# A nanobody against a Uma2 family endonuclease

The site on this Uma2 family endonuclease from Kitasatospora purpeofusca poses a problem of mixed chemistry. Its strands and loops place aliphatic and aromatic side chains beside charged ones, so a binder has to cover nonpolar surface without burying a charge or backbone group that has no partner.

Target sequence: MSSVVLGLPERSRVEVIGGEFVVAPYPPVVHAAIRSDLHEGLFRAESRDEGFPWQVLQHVGVDLAEVWDGYCPDLVLVSAEVDLLESAEDRYLRPDEISLVAEVTAYPGAHNDRRPVSGKPTKWSGYARSGVPCYLLVDRDPRQPGVTLFGEPNKAEAAYRTLG

Starting nanobody (VHH): QVQLVESGGGMVQPGGSLRLSCAASGFTFSDYWLGWVRRAPGKGPEWVSTIFRDGNRTPYADSVKGRFTISRDNAKNTLYLQMNSLKPEDTALYYCAAISLGGYDFHWGQGTQVTVSS

Predicted structure:
Amino acid sequence: MSSVVLGLPERSRVEVIGGEFVVAPYPPVVHAAIRSDLHEGLFRAESRDEGFPWQVLQHVGVDLAEVWDGYCPDLVLVSAEVDLLESAEDRYLRPDEISLVAEVTAYPGAHNDRRPVSGKPTKWSGYARSGVPCYLLVDRDPRQPGVTLFGEPNKAEAAYRTLG
Amino acid sequence: QVQLVESGGGMVQPGGSLRLSCAASGFTFSDYWLGWVRRAPGKGPEWVSTIFRDGNRTPYADSVKGRFTISRDNAKNTLYLQMNSLKPEDTALYYCAAISLGGYDFHWGQGTQVTVSS
């Protein structure tokens, strides 16, 4: 049964956040353009630094076994030493392979990219609990737009420290 | 090939009970999150419940907590939803779902209709 029967776009992606099935928002053109700009910036850094230690990926799943969740981040940096080409086709990334995730908010569902406000888990808290070292949030909320780098995850508190 | 076939729907009075079943084939349970999603007429899909891959955690939507119970029988490769204290707002087409990480698709059965009316 395809997702079209449920009124979802073909090849919709679903995340598991706090145990709940959450359909990934269908991104507007602006969201895709921002994601492309982030990728290009990292590619230019790679081109200038012969020791660039990461691979930049999009459209990959992350298995957060420690919190029993599964996310599809907008962009991920993985160590250059990880051999992705020899991986099984249905392989998920693990948090210990990830140096940074980036999320660009879209609507509905932008609250899932942010620090929890009600005690209900979000991707921000799930990544922190799983020890992902860096979380880059591109928040497109017109009332409080911003780019925030979070790091130094506290696994026990499921929280990051703001770095910039 | 992942295949999911729901059964057990029907008509019941408010306050009644039904048990939905989902026969699953073509996959290993540990590779998928399993759950139930429902769709009422004129509305989008609503998540109902998930059973985690190890079977130990079973979160529910607030609208069904305390009334619905998700479970599975590994020997029969079957997922269940026990629905008690049914309300008219529970009227919907109920789908069994299997979610694979990193894929672009989630898998649904054809659905089984639950109608709660006097």
């Amino acid at each position: 049964m395809s997702s079209v029967v449920l009124g979802l776009p073909e090849r919709s992606r679903v995340e598991v956040i706090g145990g709940e099935f959450v359909v990934a928002p269908y991104p507007p053109v602006v969201h895709a353009a921002i994601r492309s700009d982030l990728h290009e910036g990292l590619f230019r850094a790679e081109s200038r630094d012969e020791g660039f230690p990461w691979q930049v990926l999009q459209h990959v799943g992350v298995d957060l076994a420690e919190v029993w969740d599964g996310y599809c981040p907008d962009l991920v940096l993985v160590s250059a030493e990880v051999d992705l080409l020899e991986s099984a086709e249905d392989r998920y990334l693990r948090p210990d392979e990830i140096s940074l995730v980036a999320e660009v908010t879209a609507y509905p569902g932008a609250h899932n990219d942010r620090r929890p406000v009600s005690g209900k888990p979000t991707k921000w808290s799930g990544y922190a609990r799983s020890g992902v070292p860096c979380y880059l949030l591109v928040d497109r909320d017109p009332r409080q737009p911003g780019v925030t780098l979070f790091g130094e995850p506290n696994k026990a508190e499921a929280a990051y420290r703001t770095l910039g | 090939q992942v295949q999911l076939v729901e059964s057990g729907g029907g008509m019941v009075q408010p306050g009644g009970s039904l048990r939905l079943s989902c026969a699953a084939s073509g996959f290993t349970f540990s590779d998928y999150w399993l759950g139930w999603v429902r769709r009422a007429p004129g509305k989008g899909p609503e998540w109902v419940s998930t059973i985690f891959r190890d079977g130990n955690r079973t979160p529910y939507a607030d609208s069904v907590k305390g009334r619905f119970t998700i479970s599975r029988d590994n020997a029969k490769n079957t997922l269940y939803l026990q629905m008690n204290s049914l309300k008219p707002e529970d009227t919907a087409l109920y789908y069994c779902a299997a979610i694979s990480l990193g894929g672009y698709d989630f898998h649904w059965g054809q659905g089984t209709q639950v109608t709660v009316s006097s």

Residues are numbered sequentially along each chain, not by an antibody scheme. All structures and outcomes here come from comparing predictions, and none is measured. Each candidate is made from, and judged against, the best design so far, called the parent.

## CDR3 on the target's strands

If A97F/F106S is made, the nanobody is predicted to bind worse, and the parent stays. In the parent, Ala97 lies against target Phe21, while Phe106 covers target Ser3, Leu8, Ser12 and Val14. The candidate cannot be placed reliably on the target, so its contacts are unknown. Crowding at 97 and loss of nonpolar surface at 106 are both plausible causes.

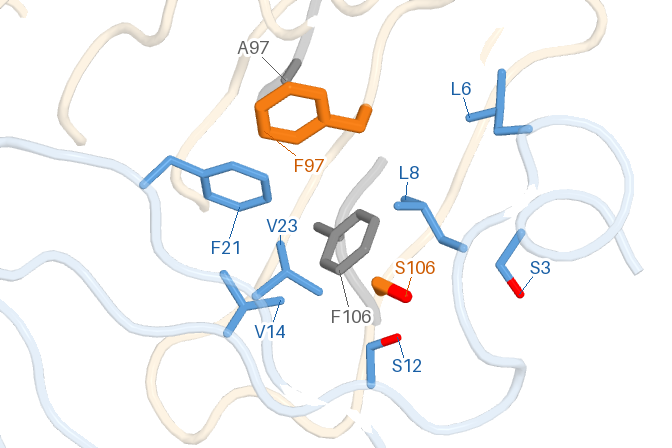
A97F/F106S near target Leu8, Val14 and Phe21, with old side chains in gray, new ones in orange and target residues in blue. The close-ups each come from a single predicted structure, whose polar contacts are dashed; the text follows the consensus of the predictions, so the two can differ.

In our computational screen, L101I/G102P is predicted to strengthen binding greatly, and it becomes the parent. Leu101 touches target Asp63, Gly70 and Tyr92 and hydrogen-bonds to Tyr92 through its backbone, whereas Ile101 keeps only the packing on Tyr92. Gly102 hardly reaches the target, but Pro102 rests on target Gly70 and Tyr71. Proline may both add surface and stiffen CDR3, although this pair does not separate the two changes.

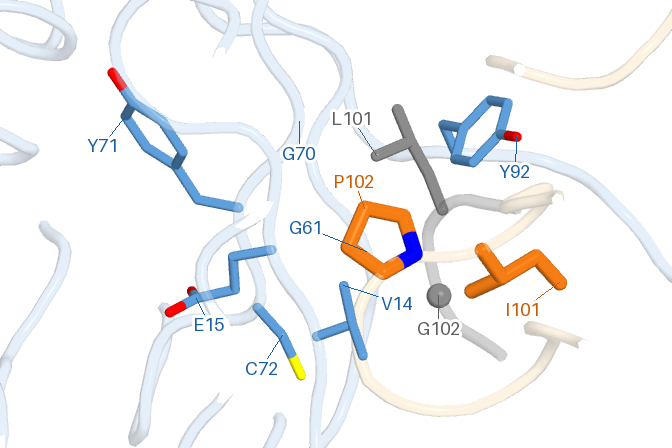
L101I/G102P beside target Gly70, Tyr71 and Tyr92.

## CDR2 at target Trp68, CDR3 at target Val14 and Phe21

The model suggests that F52N/R57K leaves affinity lower than before, so neither change is kept. Phe52 in CDR2 spans target Gly19 and Trp68, while Asn52 meets only Trp68. At 57, lysine lies on that same tryptophan as arginine does. Reduced coverage at 52 could contribute, but the cost cannot be assigned to either change.

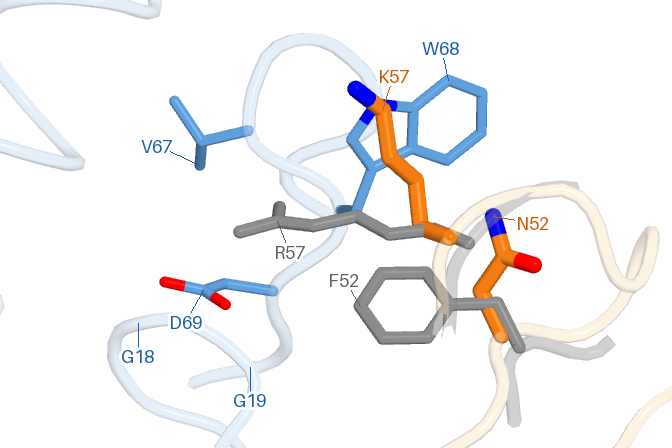
F52N/R57K beside target Gly19 and Trp68.

With R57G/I99L, predicted binding improves, and both changes carry forward. Gly57 gives up nearly all of the arginine's contact with target Trp68. In CDR3, Leu99 retains the isoleucine's contacts with target Val14 and Phe21 and adds Glu15, so its shape may suit these strands better. Neighbors shift too: binder Trp33 and Trp47 leave target Phe21, and Trp33 reaches target Asp63. Either change could account for the gain.

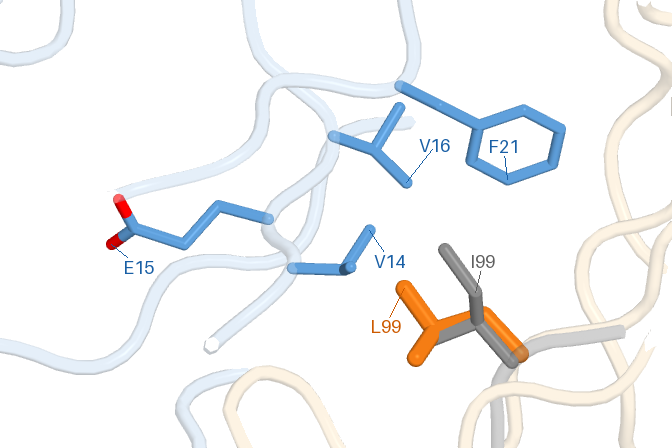
I99L against target Val14, Glu15, Val16 and Phe21.

The A97S/F106E variant is expected to leave the nanobody far less able to bind, and it is dropped. Ser97 touches target Phe21 just as alanine does. Phe106 sits among target Leu8, Val14 and Phe21, whereas Glu106 meets target Arg13 and Val14 and hydrogen-bonds to the Val14 backbone. That bond probably cannot repay the cost of bringing a charge and a hydroxyl into a nonpolar patch.

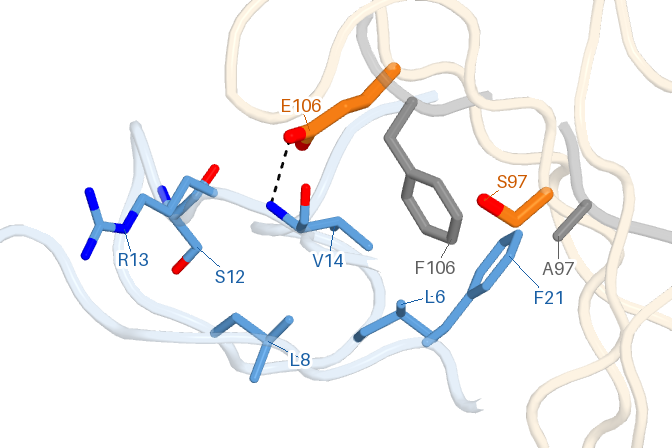
A97S/F106E among target Leu8, Arg13, Val14 and Phe21.

F106M gives about the same predicted affinity, so the parent keeps Phe106. Methionine holds on to target Val14 and Phe21 but loses Leu8, while binder Tyr104 gains a backbone hydrogen bond with target Val14. A sizeable nonpolar side chain seems sufficient here, with or without a ring.

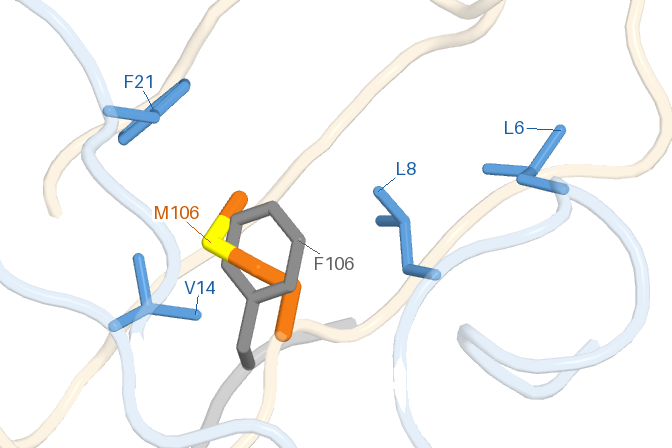
F106M near target Leu8, Val14 and Phe21.

## Around target Tyr92, Asp63 and Gly19

If I101L is made, the nanobody is predicted to bind better, and this candidate becomes the parent. By now Ile101 only grazes target Arg91, while the restored leucine settles against target Gly61, Gly70, Cys72 and Tyr92. Binder Pro102 in turn loses target Gly61, Gly70 and Tyr71. Leucine branches farther from the backbone, which may help it reach the surface that the glycines leave open. The result also hints that proline drives the earlier L101I/G102P gain, though the background differs.

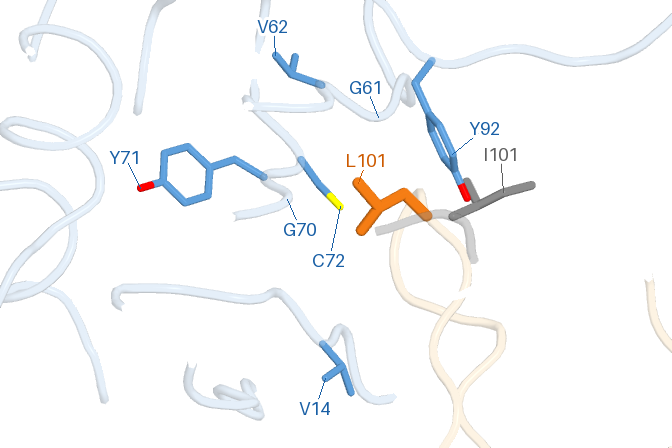
I101L among target Gly61, Gly70, Cys72 and Tyr92.

S100Y/L101F is predicted in our screen to weaken binding and is set aside. Ser100 hydrogen-bonds to target Tyr92, but Tyr100 merely brushes target Asp90 and Tyr92. Compared with leucine, Phe101 adds target Glu15 and Tyr71 and loses Cys72. The missing hydrogen bond or an awkward fit of the larger rings may outweigh that wider reach.

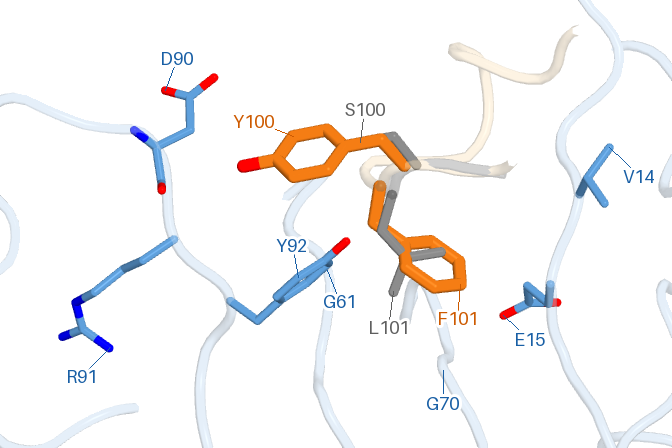
S100Y/L101F near target Gly61, Gly70, Asp90 and Tyr92.

The model suggests that P59H leaves affinity about where it was, and the parent stays. Like proline, His59 in CDR2 lies against target Gly19, and it also reaches target Trp68. Contacts elsewhere are both gained and lost, which may explain why the extra reach brings no clear benefit.

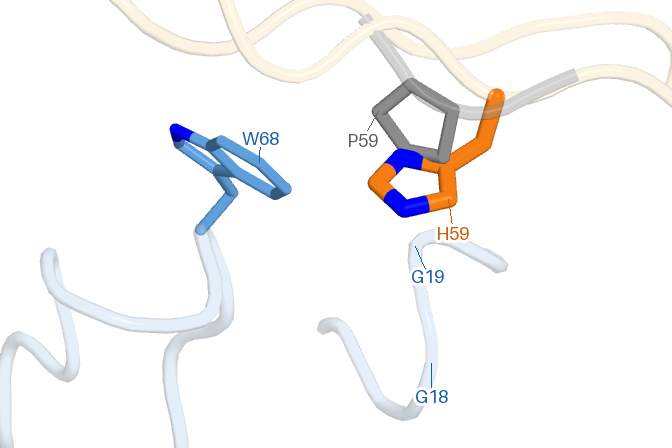
P59H beside target Gly18, Gly19 and Trp68.

With R53K/L101F, predicted binding weakens sharply, and the pair is dropped. Arg53 forms a salt bridge with target Asp63 and also leans on target Tyr92, while Lys53 keeps only the bridge. Phe101 retains target Gly61 and Tyr92 but lacks the leucine's contacts with Gly70 and Cys72. Charge and nonpolar character are both conserved, so shape probably matters at one or both positions.

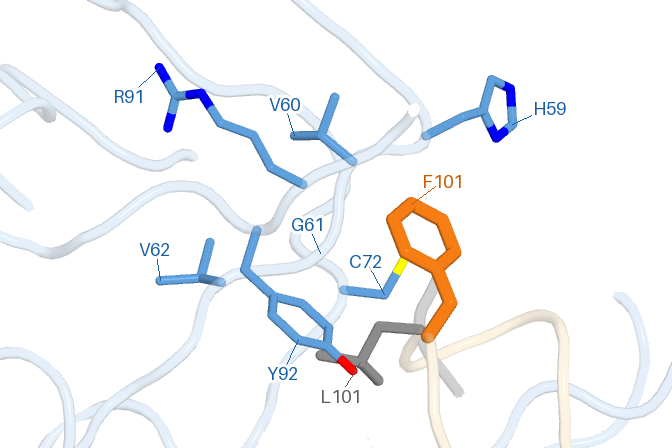
L101F near target Gly61, Cys72 and Tyr92.

## The flanks: target Trp68, Arg11 to Arg13, and Asp90

The F52V/Y104D variant is expected to be much less able to bind, so the parent stands. Phe52 now covers target Asp63, Ala65 and Trp68, of which valine reaches only Trp68. Tyr104 lies along target Arg11, Ser12 and Arg13, and Asp104 trades that packing for a hydrogen bond between its backbone and that of target Val14. Binder Trp33 also loses its hydrogen bond to the backbone of target Trp68. Any of these losses could contribute.

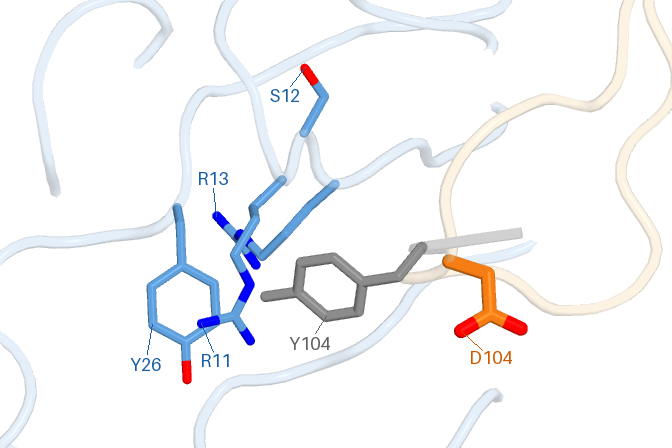
Y104D beside target Arg11, Ser12 and Arg13.

R53K/G57A gives a large loss in predicted affinity and is not kept. Lys53 again holds the salt bridge to target Asp63 without the arginine's contact on target Tyr92. Ala57 rests on target Trp68, which glycine scarcely meets, and binder Leu101 comes away from target Gly61 and Gly70. Both candidates containing R53K fare badly, which points to a role for arginine's broad, flat guanidinium group, although the change is never tested alone.

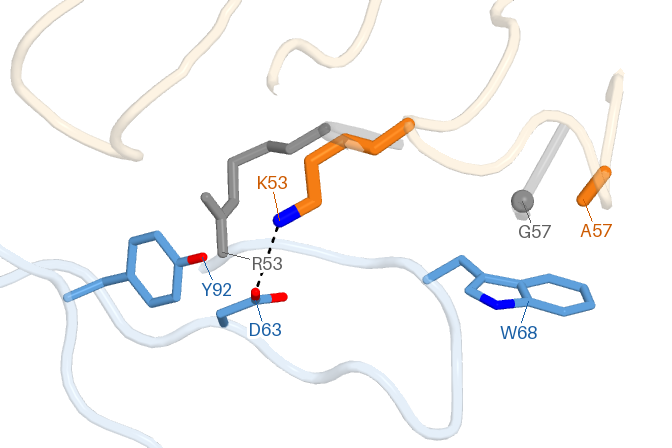
R53K/G57A with target Asp63, Trp68 and Tyr92.

If F52L is made, the nanobody is predicted to bind far worse, and the parent is unchanged. Leucine keeps target Trp68 but loses Asp63 and Ala65. As a single change, it shows that nonpolar character is not enough at 52 in this parent. The flat ring probably fits this surface better than a branched side chain.

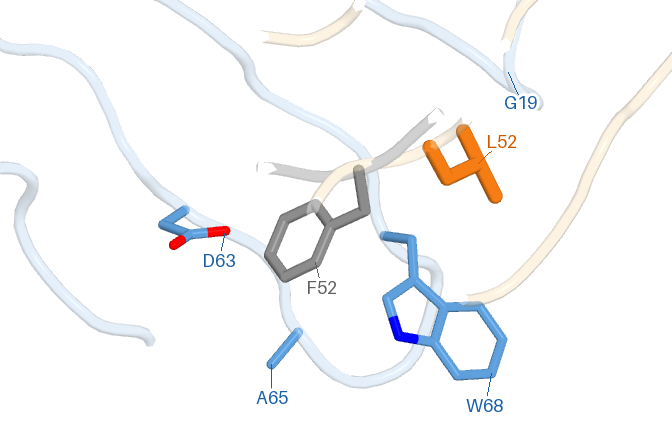
F52L near target Asp63, Ala65 and Trp68.

In our screen, Y104D alone is predicted to leave binding essentially unchanged, and Tyr104 stays. The tyrosine's packing along target Arg11, Ser12 and Arg13 shrinks to a faint touch on Ser12. Either that packing is worth little, or attraction to the nearby arginines compensates. This makes F52V the likelier source of the loss in F52V/Y104D.

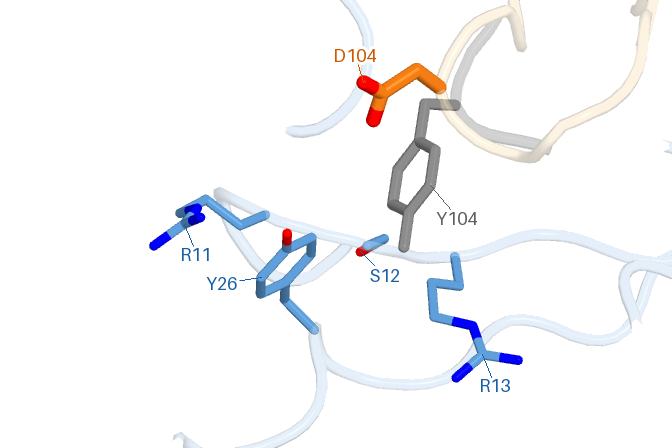
Y104D with target Arg11, Ser12, Arg13 and Tyr26.

The model suggests that F52N/S100K leaves affinity higher than before, and both changes are kept. Asn52 touches only target Trp68, giving up the ring's contacts with Asp63 and Ala65. Lys100 exchanges the serine's hydrogen bond to target Tyr92 for packing and a salt bridge with target Asp90, and the backbone of binder Leu101 gains a hydrogen bond to Tyr92. Since every other candidate that replaces Phe52 ranks lower, the lysine is the likelier source of the gain, but it is not isolated.

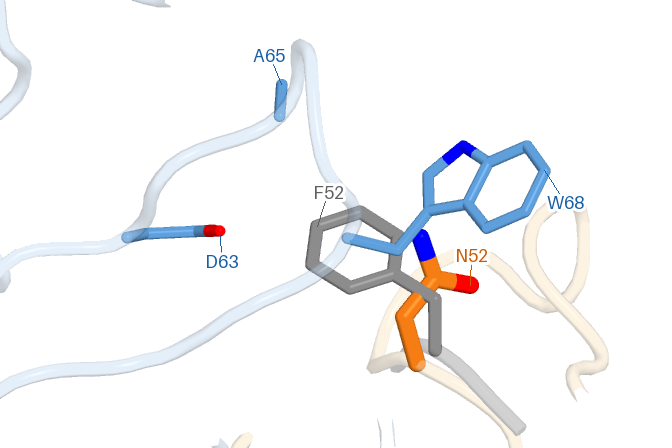
F52N near target Asp63, Ala65 and Trp68.

## The whole interface

The F52N/S100K candidate is the best design overall and is predicted to bind far better than the start, with a confidently modelled interface. Its net changes are F52N/R57G/I99L/S100K/G102P.

Final sequence: QVQLVESGGGMVQPGGSLRLSCAASGFTFSDYWLGWVRRAPGKGPEWVSTINRDGNGTPYADSVKGRFTISRDNAKNTLYLQMNSLKPEDTALYYCAALKLPGYDFHWGQGTQVTVSS

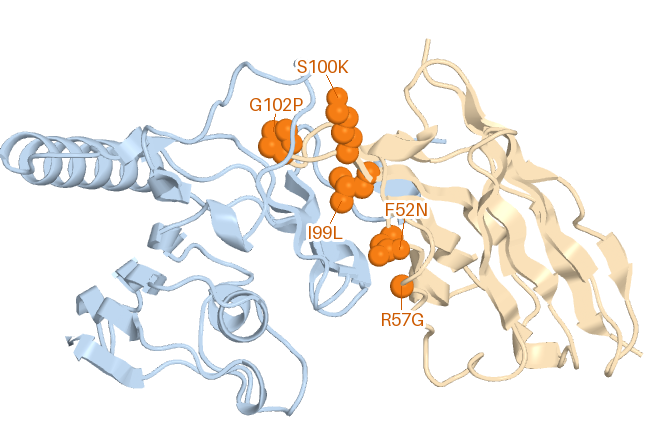
The final complex, with the target in pale blue, the binder in pale orange and side chains that differ from the start as orange spheres.

The predictions favor a CDR3 that fits closely to the target's strands and adjoining loops. That means leucine at 101 against target Gly61, Gly70, Cys72 and Tyr92, proline at 102, and phenylalanine or methionine at 106 over target Val14 and Phe21. The best design also has a small Ala97 and an aliphatic Leu99 on that nonpolar patch, and binder Trp33 spans target Val16 and the strand around Asp69.

Beside this core, the predictions favor positive side chains facing the target's acids, with Arg53 at target Asp63 and, probably, Lys100 at target Asp90. Binder positions 59 and 104 tolerate the replacements tried, and 57 can do without a side chain. At 52, phenylalanine is favored over branched aliphatic residues, and asparagine comes out ahead only alongside Lys100.

The clearest change to avoid is F52L. On the weaker evidence of paired changes, the predictions also disfavor valine at 52, lysine at 53, aromatic rings at 100 and 101, and polar or charged residues at 106.